# Nanobody designs against a Myxococcus HicB antitoxin

The target is a type II toxin-antitoxin system HicB family antitoxin from Myxococcus, possibly a single domain of it.

Target sequence: MSCRRLSLIYSSKRTSSGWRVSITADGLAPVSEEAPTSDEAKTAAYASLQRLVDESEARGRPIRIEDYAVQTQFDPEEVFQ

Starting nanobody, numbered sequentially along the chain: QVQLQESGGGLVQPGGSLRLSCIASGRTSSIEDMGWFRQVPGKERTFVSGIFGSGGKTYYVNSVKGRFTISRDRAKNTVYLQMNSLKPEDTAVYYCAAKDEEIGRTYWGQGTQVTVSS

The predicted pose of the binder on its target:
Amino acid sequence: MSCRRLSLIYSSKRTSSGWRVSITADGLAPVSEEAPTSDEAKTAAYASLQRLVDESEARGRPIRIEDYAVQTQFDPEEVFQ
Amino acid sequence: QVQLQESGGGLVQPGGSLRLSCIASGRTSSIEDMGWFRQVPGKERTFVSGIFGSGGKTYYVNSVKGRFTISRDRAKNTVYLQMNSLKPEDTAVYYCAAKDEEIGRTYWGQGTQVTVSS
């Protein structure tokens, strides 16, 4: 029987000004935020994601983001290229 | 210019430990990303561990998780790699790398040999 868990991919990258966090969640447009620390960038990215969740609910399509399977991505080798 | 100097390599028996050090000198004020790579002759240099940003977020390749620990002493511009439970497959030249994110430049050390053999 197939698993129907929706997927959220959390990606982070180092930048000259700090960190960029991007979130791609099934059924929603991708979001991306940049901040001096990874925690700040994460907080901003999840705030942007929440706006999309609220918009989807307002259109009659409630989304329970807490039920998504979360995967994190960071490529440390890319930093040293 | 930034110069990196590794130390702490050597010959060790399987199950043993080594601690590598990498001292950064020169214009180091913009260096917030440092890490370790290793290379076996005839193969590409591969990532081992890194410590990133002002918050010091750490990452490890799966094969060393639980055995290796990266740490940083900001006052000394030094990064360390504590290598425990060493295996023959850890034998390699270990290179320190540093990224200056302000100017986008990567610096490399000359490497230190680690040999794990009975």
């Amino acid at each position: 029987m197939s698993c129907r868990r929706l997927s959220l991919i959390y990606s982070s990258k180092r930048t000259s000004s700090g960190w960029r966090v991007s979130i791609t969640a099934d059924g929603l447009a991708p979001v991306s935020e940049e901040a001096p620390t990874s925690d700040e960038a994460k907080t901003a990215a999840y705030a942007s994601l929440q706006r999309l969740v609220d918009e989807s609910e307002a259109r009659g399509r409630p989304i329970r983001i807490e039920d998504y399977a979360v995967q994190t991505q960071f490529d440390p080798e890319e930093v040293f290229q | 210019q930034v110069q990196l100097q590794e130390s702490g390599g050597g010959l060790v028996q399987p199950g043993g430990s080594l601690r590598l050090s990498c001292i950064a000198s020169g214009r180091t004020s913009s260096i917030e990303d440092m890490g370790w790579f290793r290379q076996v002759p005839g193969k590409e240099r591969t990532f081992v561990s890194g410590i990133f940003g002002s918050g010091g977020k750490t990452y490890y390749v799966n094969s060393v998780k639980g055995r290796f620990t990266i740490s940083r002493d900001r006052a000394k511009n030094t990064v360390y790699l504590q290598m425990n439970s060493l295996k023959p497959e850890d034998t390699a030249v270990y290179y320190c790398a540093a990224k200056d994110e302000e100017i986008g430049r990567t610096y490399w050390g000359q490497g230190t040999q680690v040999t794990v053999s009975s």

All structures and binding effects described here are predicted by computation rather than measured in the laboratory.

## Design 1: F52W

The starting nanobody is the first baseline. Its Phe52, in CDR2, nestles against the target's Arg14, Trp19, Phe74, Pro76, Val79 and Phe80. With tryptophan here, predicted binding is greatly reduced. No reliable pose emerges, perhaps because the larger ring crowds this mostly hydrophobic site.

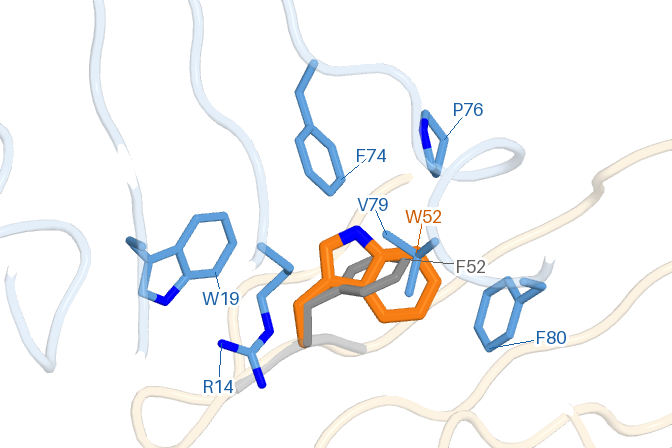
F52W overlaid on the earlier pose near Arg14, Trp19 and Phe80, with the old side chain gray, the new one orange and target residues blue. Throughout, dashed lines are the polar contacts of just the one model drawn; the text follows the consensus of the predictions, so the two can differ.

## Design 2: S54R and E101Y

Ser54 in CDR2 has no lasting contact with the target, while Glu101 in CDR3 lies against the target's Arg14. Computed binding goes up, and both changes enter the baseline.

Arg54 finds no stable partner, but Tyr101 covers the target's Arg14, Thr15 and Ser16, and the binder's Lys57 now meets Trp19. The broad tyrosine ring is a plausible source of the gain, though neither change is tested alone.

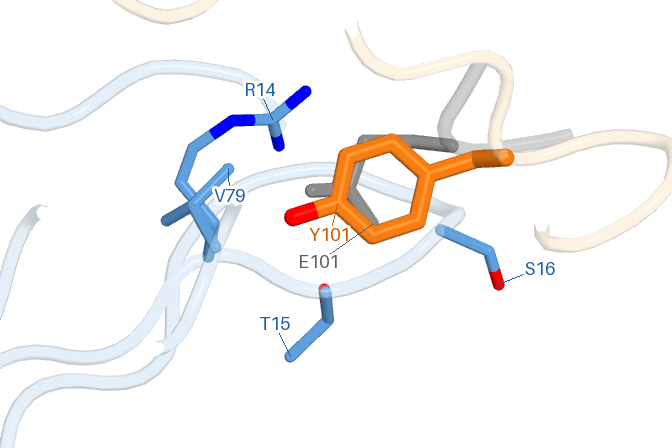
E101Y with target residues Arg14, Thr15, Ser16 and Val79.

## Design 3: M34T and F52I

Met34 in CDR1 only grazes the target's Phe80, and Phe52 fills the hydrophobic site. This design is predicted to bind more weakly.

Thr34 remains marginal, while Ile52 keeps only the target's Trp19, Val79 and Phe80. The binder's Tyr59 gains Pro76, but Lys57 leaves Trp19 and Lys99 loses its hydrogen bond to the Val79 backbone. Isoleucine may be too short to span the site, although M34T could contribute.

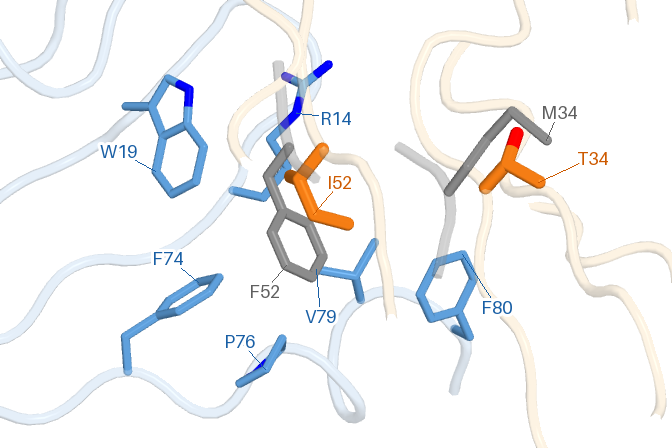
F52I and M34T with target residues including Trp19, Val79 and Phe80.

## Design 4: G53A

Gly53 in CDR2 brushes the target's Arg14 and Trp19. Adding a methyl group sends computed binding sharply down and leaves no dependable pose. The loop may need glycine's backbone freedom or the close approach it allows.

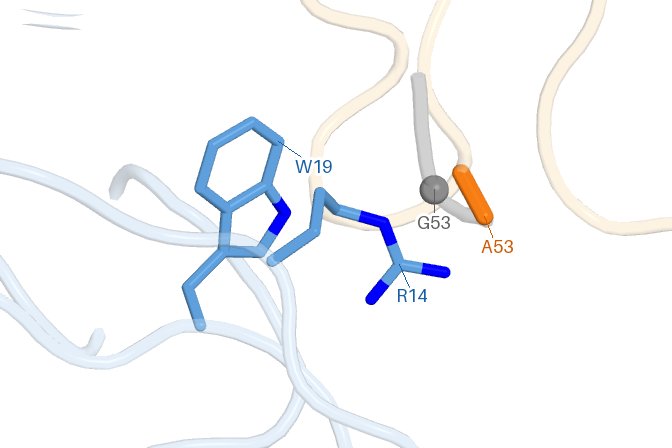
G53A overlaid on the earlier pose beside target Arg14 and Trp19.

## Design 5: K57T

Lys57 in CDR2 rests on the target's Trp19. With threonine, predicted binding is reduced. Thr57 hardly reaches Trp19 or Ser38, and the binder's Phe52 loses contact with Arg14. Lysine's long hydrocarbon stem probably covers the indole ring better than a short, branched side chain can.

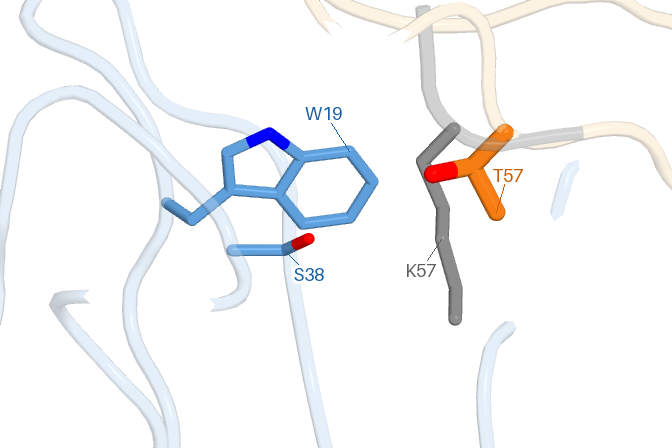
K57T with target Trp19 and Ser38.

## Design 6: F52L and A98Y

Phe52 touches both Arg14 and the target's hydrophobic cluster, while Ala98 in CDR3 skims Phe80. The variant is predicted to bind much more weakly.

Leu52 keeps the hydrophobic partners but loses Arg14, and Tyr98 still only skims Phe80. The binder's Glu32 gains a salt bridge to Arg14 and Tyr59 reaches Pro76, while Lys57 leaves Trp19. These shifts do not explain so large a drop, which could come from either change.

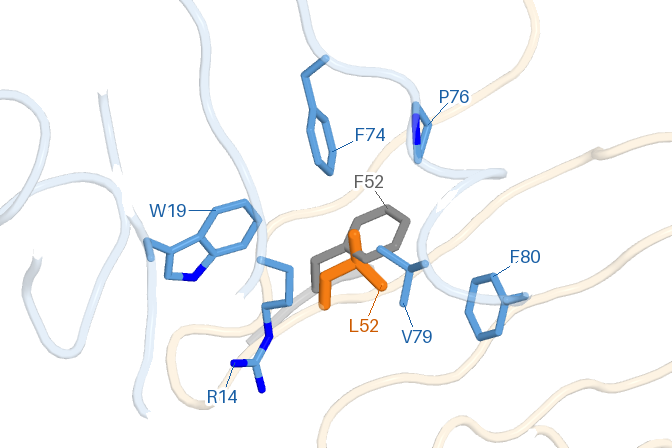
F52L with target residues including Arg14, Trp19 and Phe80.

## Design 7: D33H

Asp33 in CDR1 forms a salt bridge with the target's Arg14 and also lies against Val79. Histidine greatly reduces predicted binding, and the complex has no trustworthy pose. The likely cause is the loss of a negative charge opposite the arginine.

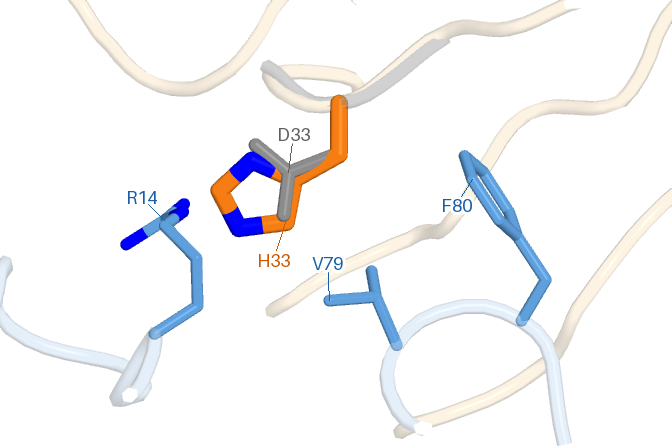
D33H overlaid on the earlier pose near target Arg14, Val79 and Phe80.

## Design 8: D33Y and K99F

Asp33 pairs with the target's Arg14. Lys99 in CDR3 leans on Val79 and Phe80 and hydrogen-bonds to the backbone of Val79 and Gln81. Computed binding falls steeply, with no credible pose. Neither ring can reproduce the charged group it replaces, and either loss could be responsible.

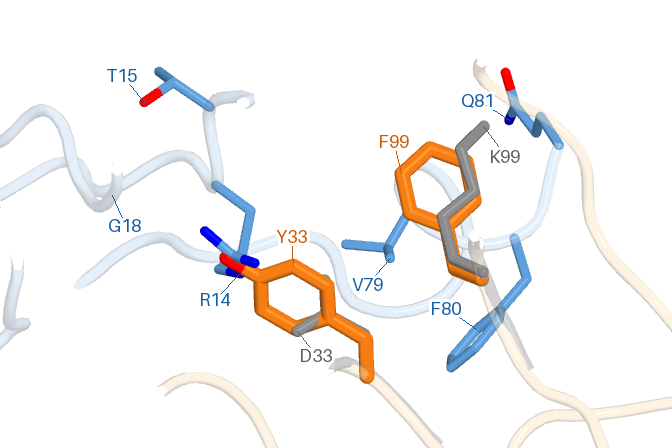
D33Y and K99F overlaid on the earlier pose near target Arg14, Val79, Phe80 and Gln81.

## Design 9: E32M and G53S

Glu32 in CDR1 lightly touches the target's Arg14, and Gly53 brushes Arg14 and Trp19. Together, the changes reduce predicted binding.

Met32 stays peripheral, Ser53 presses on Arg14 and Trp19, and the binder's Lys99 loses its bond to the Val79 backbone. Closer contact is evidently no guarantee of a better result. This pair fares less badly than G53A, so size alone seems not to govern position 53.

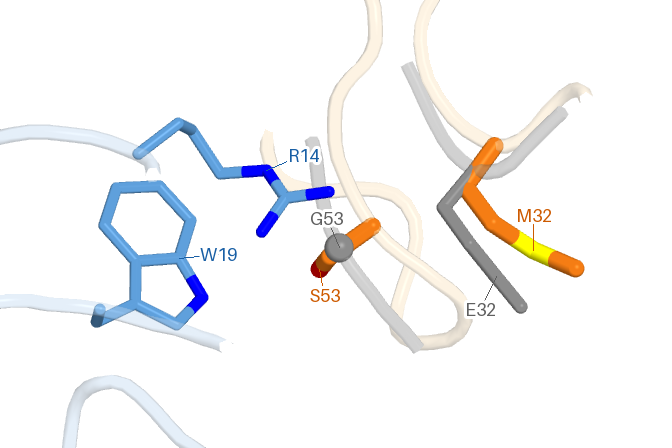
G53S and E32M with target Arg14 and Trp19.

## Design 10: F52Y and Y59F

These CDR2 changes add a hydroxyl to Phe52, in the hydrophobic site, and remove one from Tyr59, which rests on the target's Phe74. Computed binding goes down. Both rings keep their partners, so the contacts offer no explanation. One possibility is the cost of burying a polar group at position 52.

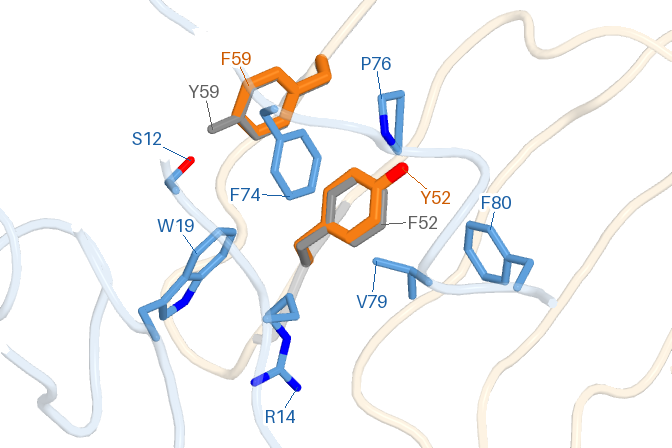
F52Y and Y59F with target residues including Trp19, Phe74 and Phe80.

## Design 11: D33L

Leucine is roughly the shape of Asp33, the partner of the target's Arg14 and Val79, but is uncharged. The design is predicted to bind far more weakly and has no reliable pose. Hydrophobic contact with Val79 apparently cannot stand in for the salt bridge.

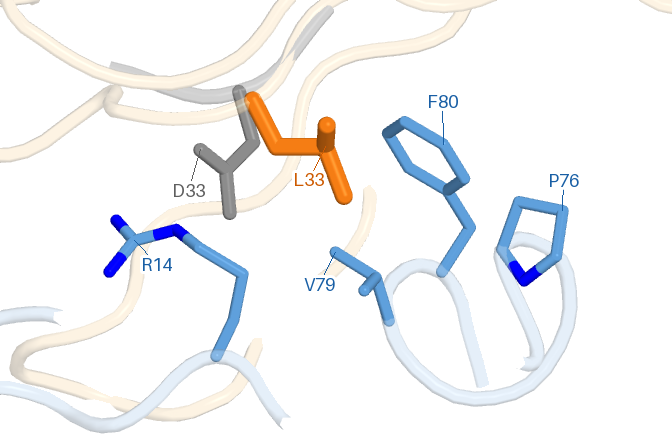
D33L overlaid on the earlier pose near target Arg14, Pro76, Val79 and Phe80.

## Design 12: G53I

A branched hydrophobic residue replaces Gly53, at the edge of the target's Arg14 and Trp19. Predicted binding is strongly reduced, and no convincing pose is found. As with alanine, restricting the loop's backbone is a possible cause.

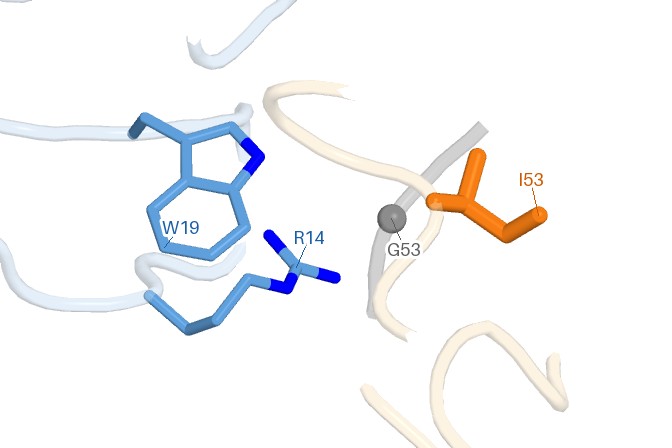
G53I overlaid on the earlier pose beside target Arg14 and Trp19.

## Design 13: G55E

Gly55 in CDR2 makes no persistent contact with the target. With glutamate, predicted binding is improved, and this design becomes the baseline.

Glu55 lies against the target's Trp19 and Thr37 and hydrogen-bonds to Trp19 and the Ser38 backbone. The binder's Lys57 also gains a hydrogen bond to Ser38, though Lys99 loses its bond to the Gln81 backbone. A carboxylate suits indole and backbone NH donors, which probably accounts for the gain.

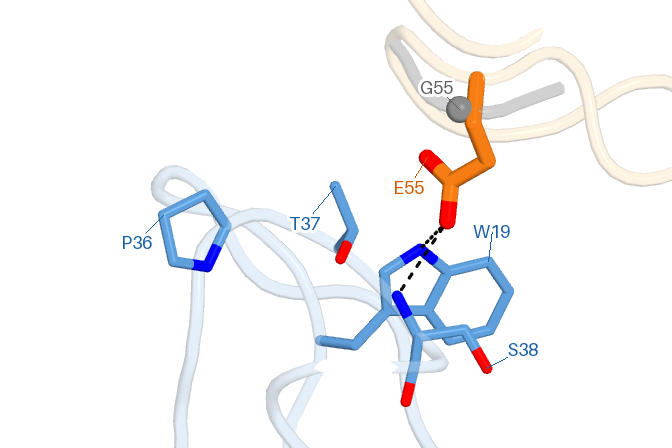
G55E with target Trp19, Pro36, Thr37 and Ser38.

## Design 14: D33S and T106A

Asp33 holds the salt bridge to the target's Arg14. Thr106 in CDR3 sits against Phe80 and hydrogen-bonds to the backbone of Phe80 and Gln81. Computed binding drops heavily, leaving no dependable pose. The result fits the other Asp33 replacements, so the separate value of the threonine hydroxyl remains unknown.

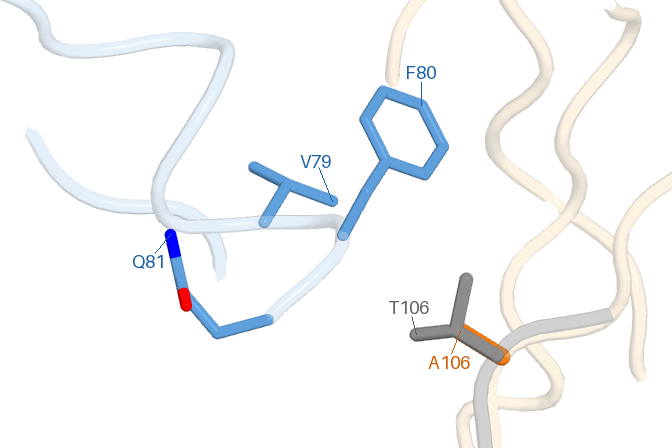
T106A overlaid on the earlier pose near target Val79, Phe80 and Gln81.

## Design 15: G53L

In the current baseline, Gly53 just grazes the target's Arg14. The leucine variant is predicted to bind much more weakly.

Leu53 finds no stable partner, and the neighboring Phe52 loses the target's Phe74, Pro76 and Phe80. The binder's Glu55 gains contacts with Ser38, and Lys99 regains its bond to the Gln81 backbone. The loop seems to shift, pulling Phe52 partly out of its site.

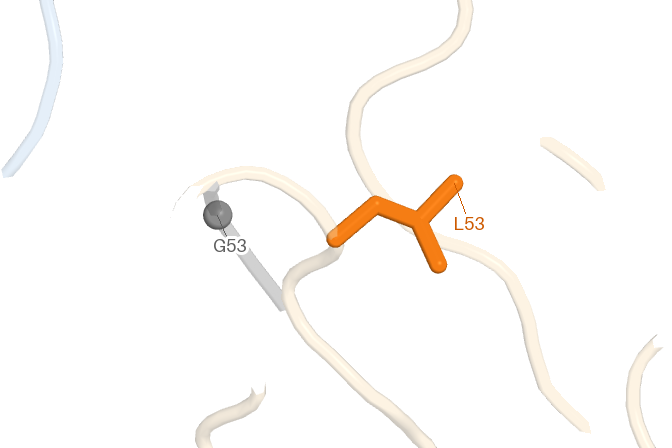
G53L with the old binder overlaid on the new pose, and no target residue close enough to draw.

## Design 16: R54I and Y59F

Arg54 now brushes the target's Ser17 and Pro36, and Tyr59 rests on Phe74. Predicted binding is essentially unchanged, and the baseline stays as it is.

Ile54 skims Pro36 and Thr37, while Phe59 keeps Phe74. Unless the effects cancel, neither the arginine charge nor the tyrosine hydroxyl matters much. That points to F52Y as the likelier cause of the loss in design 10.

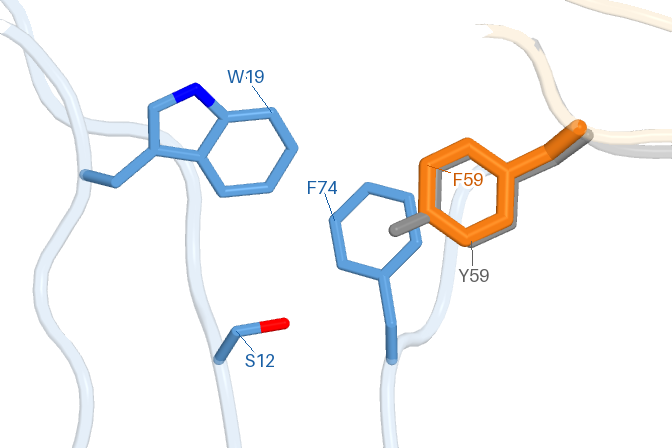
Y59F with target Ser12, Trp19 and Phe74.

## Design 17: I31L

Ile31 in CDR1 has no regular contact with the target. Computed binding stays about level with leucine, and the change is not carried forward. Leu31 is likewise out of contact, so a similar hydrophobic side chain probably makes little difference.

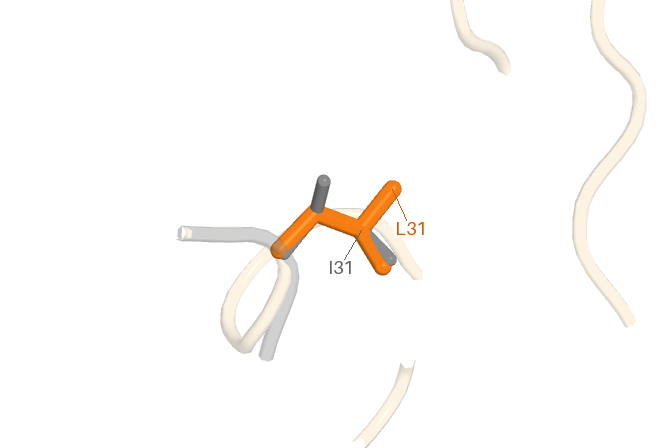
I31L, with no target residue close enough to draw.

## Design 18: F52W and A97P

Phe52 occupies the hydrophobic site, and Ala97, at the base of CDR3, touches the target's Phe80. Predicted binding is greatly reduced.

Trp52 and Pro97 keep the same partners, and the binder's Tyr59 gains Pro76, but framework Phe47 loses its backbone hydrogen bond to the target's Glu77. Tryptophan was already costly alone in design 1, and proline may add backbone strain.

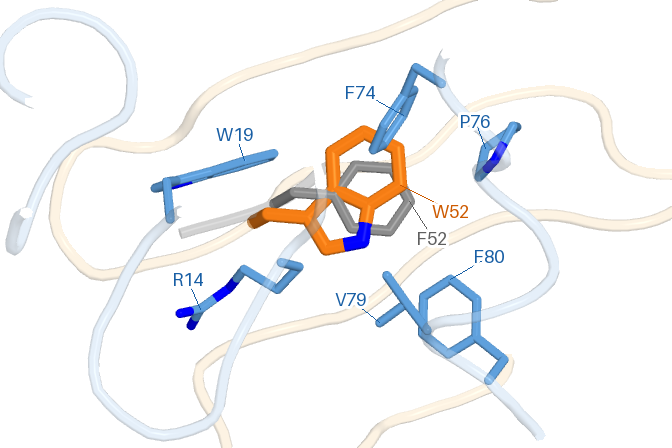
F52W with target residues including Arg14, Trp19 and Phe80.

## Design 19: R54W

Arg54 makes only glancing contact with the target's Ser17 and Pro36. With tryptophan, computed binding goes down. Trp54 has no lasting target contact, and losing such faint contacts hardly explains the result. The bulky ring may disturb the loop.

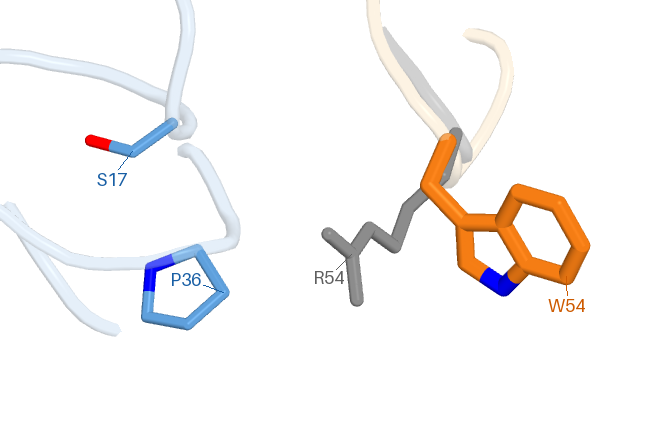
R54W with target Ser17 and Pro36.

## The final design

The best design overall is design 13, carrying S54R, G55E and E101Y. It is predicted to bind much more tightly than the starting nanobody, with moderate confidence in the modelled interface.

Final sequence: QVQLQESGGGLVQPGGSLRLSCIASGRTSSIEDMGWFRQVPGKERTFVSGIFGREGKTYYVNSVKGRFTISRDRAKNTVYLQMNSLKPEDTAVYYCAAKDYEIGRTYWGQGTQVTVSS

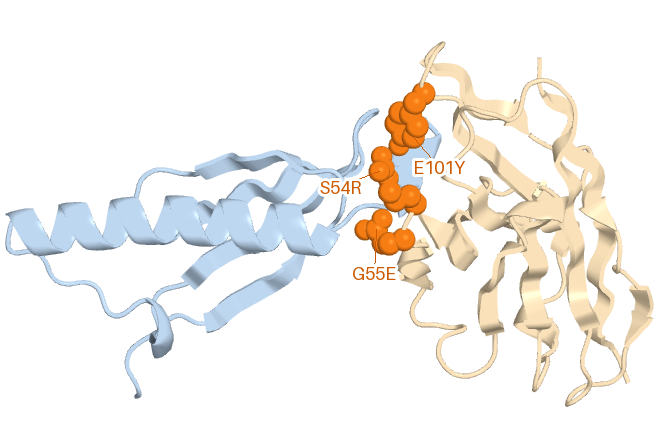
The final complex, with the target pale blue, the binder pale orange and side chains that differ from the start as orange spheres.

## What this target wants from a binder

The predictions favor phenylalanine at binder position 52, spanning the target's Arg14, Trp19, Phe74, Pro76, Val79 and Phe80, and aspartate at 33, paired with Arg14. They also favor glycine at 53. Every design that replaces one of these fares worse, although several carry a second change.

Around the target's Trp19 and Ser38, the predictions favor long side chains with hydrogen-bonding tips: glutamate at 55 and lysine at 57. Tyrosine at 101 appears to suit the Arg14 to Ser16 stretch, though it is tested only alongside S54R. Position 59 seems to accept either tyrosine or phenylalanine against Phe74.

The target's C-terminal stretch, Pro76 to Gln81, is held by the binder's Phe37, Phe47, Ala97, Lys99 and Thr106 through packing and hydrogen bonds to its backbone. None of these is changed alone, so their individual importance is uncertain.

For predicted binding, avoid removing the charge at 33, adding a side chain at 53, swapping the ring at 52 for a larger, more polar or aliphatic group, shortening 57, or placing tryptophan at 54.